Side-chain swaps in a minibinder against a PEP-CTERM protein

The starting design is a 72-residue helical minibinder that lays its first two helices across strands and loops of its target, a PEP-CTERM sorting domain-containing protein from Nostocaceae. Nothing here was measured: all structures and effects on binding are a model's predictions.

Target sequence: MKLSFVLATAISSFFVSLTTGFSFSGQAQALTFSGISSATWGNPTPGISDTNPIYTGVGSNTFTWGKANLPPGLPNKLTSNGTSFSADINSVFQIADLTYFNGKIRTDSGVGFVPLNLNVSFNPSMGTSQVFDFNLRLVNTLNDPKDPEKSADLVFLDTNLSNRSFTFGSNKYTLELIGFNLDGRQISIKALEEATTTTAIYAKIKTIPEPASVLGLSLLGIYLISRKNPWKINTGNRE

Starting binder: MNEMKLYDILEKVLLDDHNAPEAIEEAFLVVALAKDKTLREIAEEVAEVMREHGLDEAADDLLKKFDEAEAQ

Modelled complex:
């Protein structure tokens, strides 16, 4: 009776996990991380067209780039503030914010990438703060006075250029930036010329490498046993 | 060849050479969301998305510039 119920419950959880993908990996784990983040900007990298890059604010939470064209013009600006957070494994949470001001700058004076460094103090403690570096791609579009949305400049959060891991206990985890909305489909922000946009930065903490390999093998094993012995739950009443 | 160079090639193709700024966000989304893929696989996926939106010449140009950059 009890074993039959456990096996049936495990089979149901297995199928639900398979149909919704590996996002259920975190639901089986009760571990919660909390902490405080702070943000600083790292050394930028000029893009292919940035022959005279100008920037300020490396090591602070406020980064500016570009040479303003004419007074009273201002450079481009990014500001990021950290947050207090509480995050379950594989759940999306806000880790910081981002404010973007799109200035009028000379076309050769920008930068192509700037790292965002998140300094995170976790609870439960890991001894020291952890630093996570994430790249932002900075894109200037052409002016089109007939379509201001096509003239908007863009800031992209590129999760592929950043992969940060940390250890807690005997397990390894990664902090992954998701984007500017909860589902991760918004990884850019726009600002019209001389406009300001503010958004949240969302993140997720995932286990590595264990959830894909271990959970996959375990779920496959349960599935194969269930296929070969579909009545195993009922064997107590049958042969 | 690295992912930063791929972004630079994409920007040049879409903004400088083909004047298709409306496609830059979707093209960069393909790069930024790609996981566990080679740069060639990513470039080919971007080209396919560009073709689906009627940017066949830009997609051809992207792959040409990608191949040129790999040959360096």
């Amino acid at each position: 009776m009890k074993l039959s119920f456990v096996l049936a419950t495990a089979i149901s959880s297995f199928f639900v996990s398979l149909t919704t993908g590996f996002s259920f990996s975190g639901q089986a784990q009760a571990l919660t991380f909390s902490g405080i983040s702070s943000a600083t900007w790292g050394n930028p990298t000029p893009g292919i067209s940035d022959t005279n890059p100008i920037y300020t604010g490396v090591g602070s939470n406020t980064f500016t780039w570009g040479k303003a064209n004419l007074p009273p013009g201002l450079p481009n600006k990014l500001t990021s503030n950290g947050t207090s957070f509480s995050a379950d494994i594989n759940s999306v949470f806000q880790i910081a914010d981002l404010t973007y001001f799109n200035g009028k700058i000379r076309t050769d004076s920008g930068v192509g990438f700037v790292p965002l460094n998140l300094n995170v103090s976790f609870n439960p403690s890991m001894g020291t703060s952890q630093v996570f570096d994430f790249n932002l791609r900075l894109v200037n579009t052409l002016n089109d006075p007939k379509d201001p949305e096509k003239s908007a400049d863009l800031v992209f959060l590129d999760t592929n250029l950043s992969n940060r891991s940390f250890t807690f206990g005997s397990n390894k985890y990664t902090l992954e930036l998701i984007g500017f909305n909860l589902d991760g489909r918004q990884i850019s922000i726009k600002a019209l010329e001389e406009a300001t946009t503010t958004t949240a930065i969302y993140a997720k903490i995932k286990t590595i490498p264990e959830p894909a390999s271990v959970l996959g093998l375990s779920l496959l094993g349960i599935y194969l046993i269930s296929r070969k012995n579909p009545w195993k739950i009922n064997t107590g009443n049958r042969e | 060849m690295n992912e930063m160079k791929l972004y630079d090639i994409l920007e040049k193709v879409l903004l400088d050479d083909h004047n298709a700024p409306e496609a830059i966000e979707e093209a960069f989304l393909v790069v930024a969301l790609a996981k566990d893929k080679t740069l060639r696989e990513i470039a080919e996926e971007v080209a396919e998305v560009m073709r689906e939106h009627g940017l066949d010449e830009a997609a051809d140009d992207l792959l040409k510039k990608f191949d040129e950059a790999e040959a360096q």

On helix 1, binder M4 and Y7 rest against target F113, while binder D8 and E11 form salt bridges with target R137. On helix 2, binder F28 covers target R137, V139 and F156, and binder E25 pairs with target K190. Each step alters the binder and is compared with the best design so far.

The first step combines N19G, F28Y and A32T, and is computed to be unfavorable. Beforehand, binder N19 sits in a loop without lasting target contact, F28 lies on the target's strands, and the backbone of A32 hydrogen-bonds to target T159. The variant cannot be placed reliably, and this step alone cannot apportion the blame.

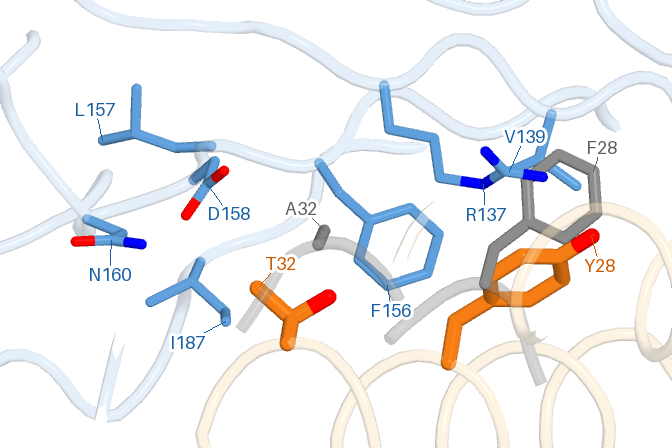
A32T and F28Y, with old side chains in gray, new ones in orange, and target residues including R137, F156 and I187 in blue. Throughout, dashed lines are the polar contacts of just the one model drawn; a bond that most other predictions lack is treated as absent in the text.

Together, E3K, M4F and R51K are computed to be about neutral. On helix 1, K3 makes a salt bridge with target D158, and F4 keeps target F113 while trading T45 for N135 and L161. Binder position 51, on helix 3, has no steady partner either way. Backbone hydrogen bonds to target T159 and N160 disappear, and the starting design stays.

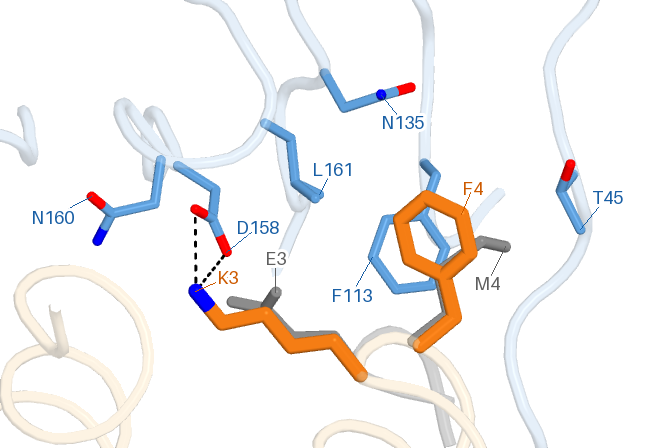
M4F and E3K beside target F113, N135, D158 and L161.

Taken alone, F28Y is computed to be unfavorable. The variant has no dependable pose, but the phenylalanine it replaces touches nonpolar target V139 and F156. An added hydroxyl there may have to shed water without finding a hydrogen-bond partner.

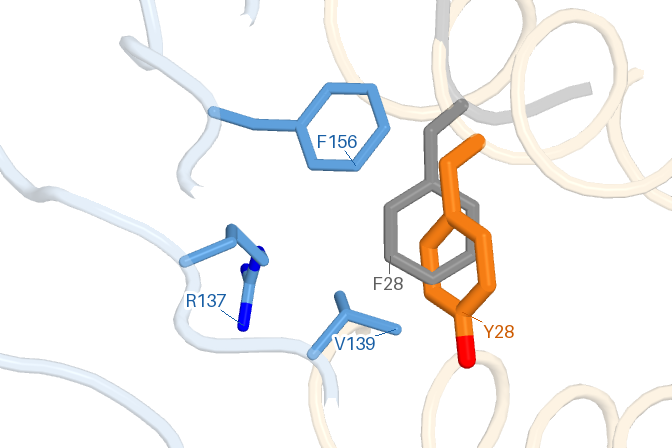
F28Y with target R137, V139 and F156.

M4F by itself is also computed to be unfavorable. Methionine fits against target T45 and F113, and with phenylalanine the binder's placement becomes uncertain. A rigid ring may adapt to this spot less easily than a flexible chain.

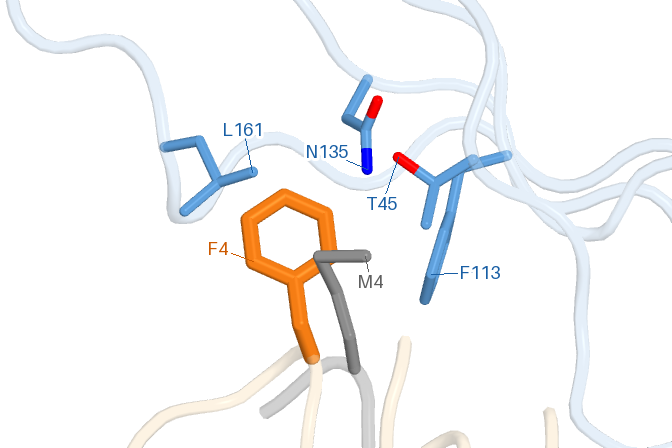
M4F among target T45, F113, N135 and L161.

On helix 2, E25V is computed to be strongly unfavorable. The glutamate lies against target F156, hydrogen-bonds to S188 and pairs with K190. Valine can supply neither polar interaction, which may be why no convincing pose emerges.

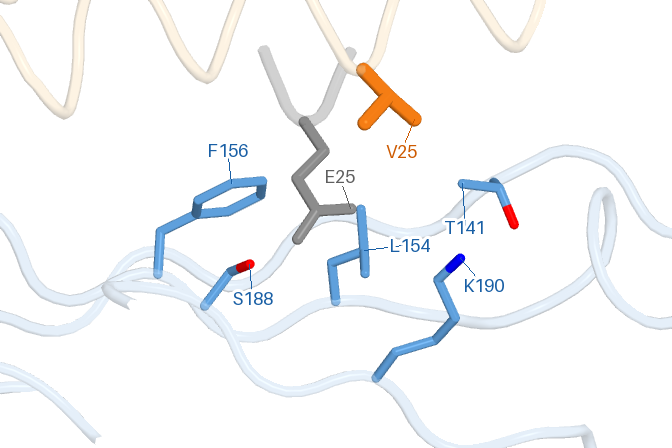
E25V near target F156, S188 and K190.

The single swap E3K is computed to be strongly favorable, and gives a new best design so far. Binder E3 touches target N160 but holds a negative charge near target D158. Lysine turns that likely repulsion into a salt bridge and also meets target L161, apparently outweighing the loss of backbone hydrogen bonds to target T159 and N160. Its benefit was evidently masked in the earlier trio, probably by M4F: a neutral combination can hide a useful swap.

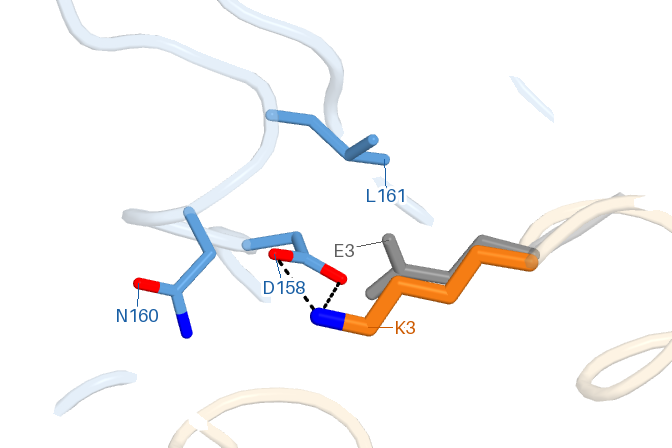
E3K with target D158, N160 and L161.

Further along helix 1, D16Y is computed to be favorable and is carried forward. The aspartate's hydrogen bond to target S49 gives way to a ring resting on both S49 and L142, plausibly covering more nonpolar surface. Helix 2 also gains packing, with binder E22 against target K150 and binder E25 against target L154.

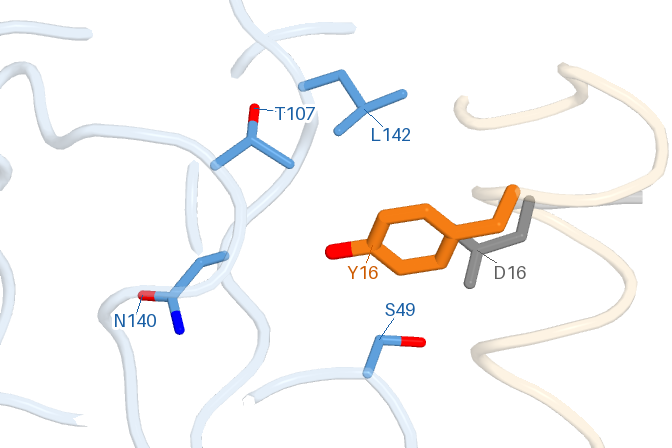
D16Y beside target S49, T107 and L142.

Next comes L33R on helix 2, which is computed to be favorable and is kept. Arginine preserves leucine's contact with target I187 and adds a hydrogen bond to the backbone of target R185. Its long stem and polar tip seem to suit a site offering both kinds of partner. Elsewhere, binder Y16 picks up target T107, while binder E22 stops packing against target K150.

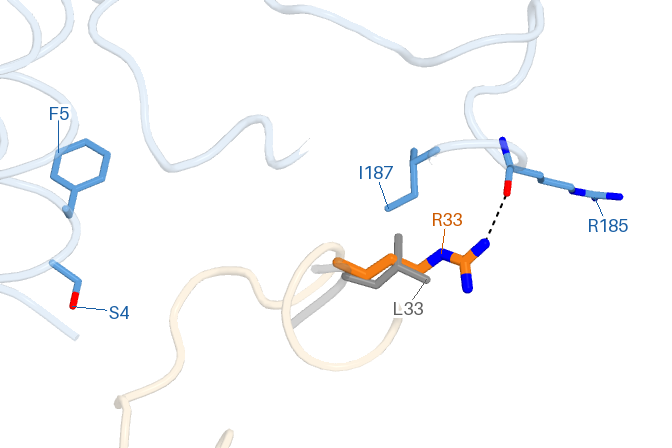
L33R with target R185 and I187.

K3N is computed to be strongly unfavorable. The lysine lies along target D158 and L161, and without it the pose is unreliable. Asparagine is shorter and cannot form the salt bridge to D158, suggesting that this position benefits from positive charge and reach, beyond the mere removal of an acid.

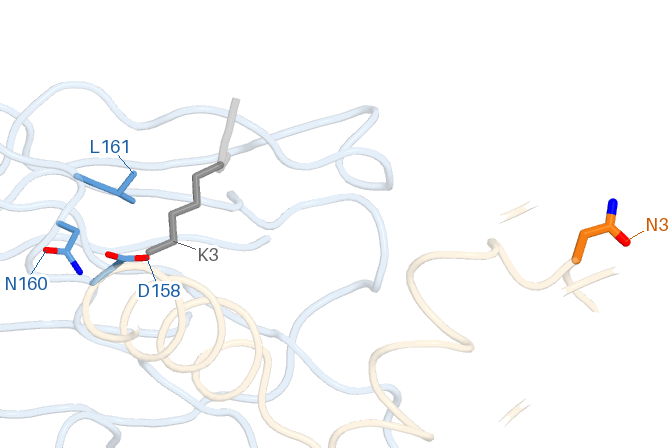
K3N, with the variant overlaid on the earlier design's pose, near target D158, N160 and L161.

Back on helix 2, E25W is computed to be strongly unfavorable. Tryptophan keeps the contact with target L154, adds F156 and hydrogen-bonds to S188, but gives up the salt bridge to K190. Binder D8 also loses its bridge to target R137, and binder Y16 leaves target T107. Since both a small and a large uncharged residue fare badly here, the negative charge is probably what matters.

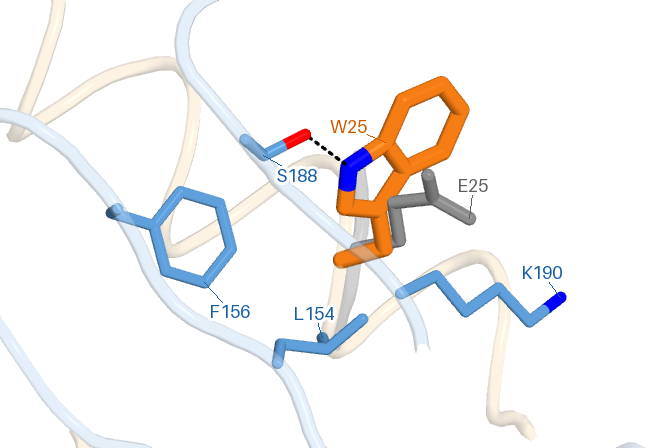
E25W against target L154, F156, S188 and K190.

The helix 1 swap Y7Q is computed to be strongly unfavorable. Tyrosine spans target F113, R137 and D158 and hydrogen-bonds to the last of these. The variant's position is too uncertain to read contacts from, but glutamine presumably cannot replace the broad face of the ring.

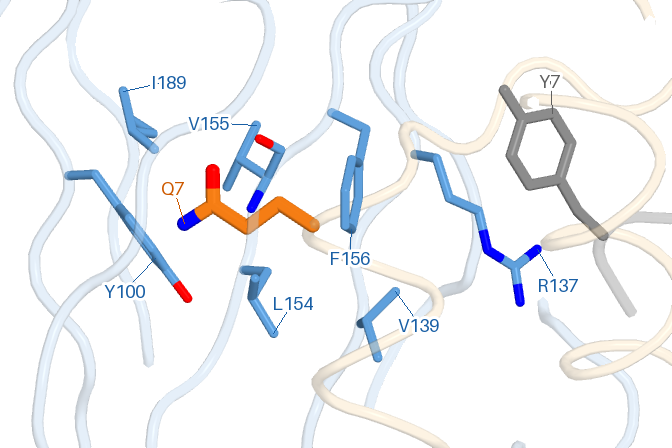
Y7Q, with the variant superimposed on the earlier design's pose, and target residues including R137, V139 and F156.

With L15Y, the change is computed to be unfavorable. Leucine, on helix 1, only grazes target V139 through L142, whereas tyrosine leans on T141 and hydrogen-bonds to the backbone of T141 and L142. However, neighboring binder Y16 loses its hold on target T107 and L142. The two rings may compete for one loop, so a swap must be judged by its neighbors' contacts too.

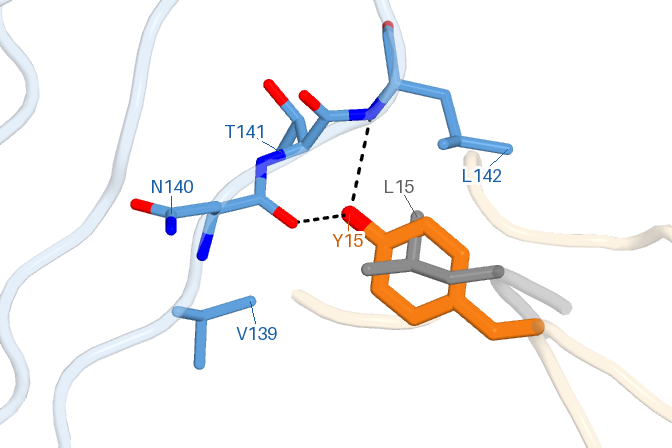
L15Y along target V139, N140, T141 and L142.

Made together, M4E, L29S and H53N are computed to be favorable, and all three join the best design so far. E4 retains the packing against target T45 and F113 and adds a hydrogen bond to N135. On helix 2, S29 merely brushes target F156 and I187, where leucine sat snugly, and position 53 on helix 3 remains without a steady partner. Binder D8 gains target F113, and binder E11 and Y16 replace K12 against target I48, with Y16 leaving target S49 and T107. The new hydrogen bond may contribute, but no variant isolates any of these swaps.

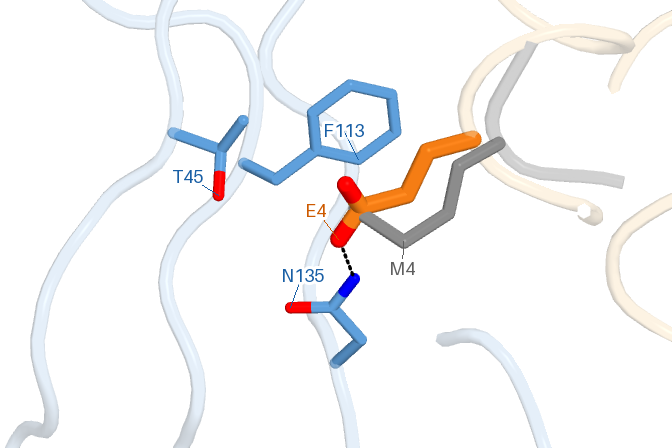
M4E with target T45, F113 and N135.

D8I is computed to be roughly neutral and is not kept. On helix 1, isoleucine still touches target F113 but loses target I48 and the salt bridge to R137. Gains nearby may compensate: binder E4 hydrogen-bonds to target T45, and binder K12 returns to target I48.

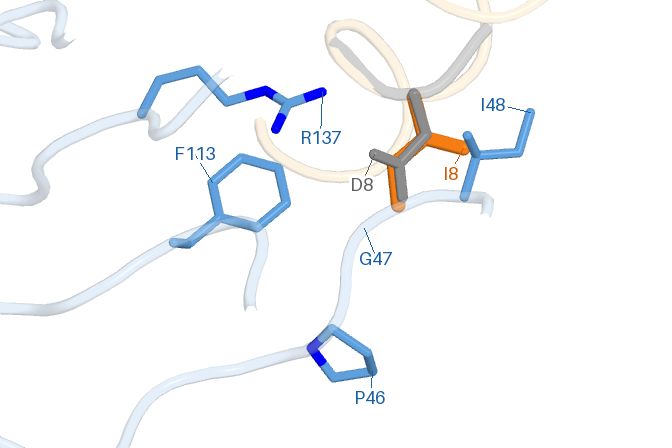
D8I near target I48, F113 and R137.

The combination of K12I, A32Y and R33N is computed to be strongly unfavorable. On helix 1, I12 settles against target I48, which lysine only skimmed. On helix 2, Y32 touches target T159 and I187 but lacks alanine's backbone hydrogen bonds to T159, and N33 gives up arginine's bonds to the backbone of target G184 and R185. Farther away, binder K3 loses its bridge to target D158, while binder E4 leaves target F113 and approaches the like charge of D158. The interface appears to shift, and no single swap can be held responsible.

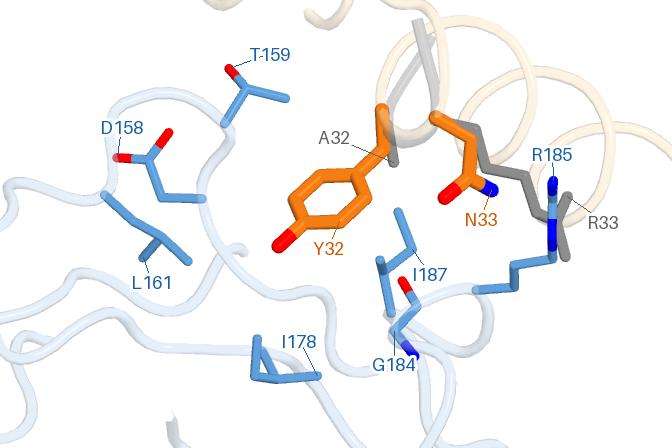
A32Y and R33N, with the old binder overlaid on the new pose, near target T159, G184, R185 and I187.

The best design overall carries E3K, M4E, D16Y, L29S, L33R and H53N. It is computed to be far more favorable than the start, and its interface is predicted with confidence.

Final binder: MNKEKLYDILEKVLLYDHNAPEAIEEAFSVVARAKDKTLREIAEEVAEVMRENGLDEAADDLLKKFDEAEAQ

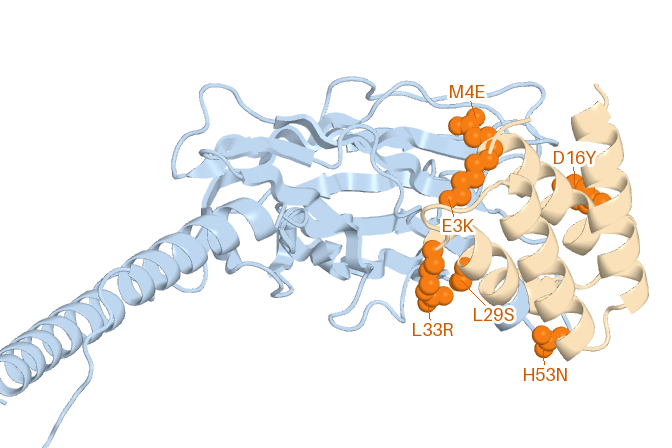
The whole final complex, with the target in pale blue, the binder in pale orange and side chains that differ from the start as orange spheres.

For this target, the predictions favor an aromatic center surrounded by matched charges. The center is binder Y7, against target F113 and R137, and binder F28, against target V139 and F156. Around it, the binder does best with lysine at position 3 facing target D158 and glutamate at 25 facing target K190. At the edges, tyrosine at 16 covers target I48 and L142, and arginine at 33 reaches the backbone of target G184 and R185. Glutamate at 4 and alanine at 32 fit this arrangement, though the evidence for each comes from combined swaps, and position 8 tolerates isoleucine.

The predictions disfavor an acid or a short neutral side chain at binder position 3, uncharged replacements at 25, loss of the ring at 7, a hydroxyl on the ring at 28, and the aromatic swaps tried at 4 and 15. Extra contacts are not expected to help when they come at the cost of a key salt bridge or a neighbor's packing.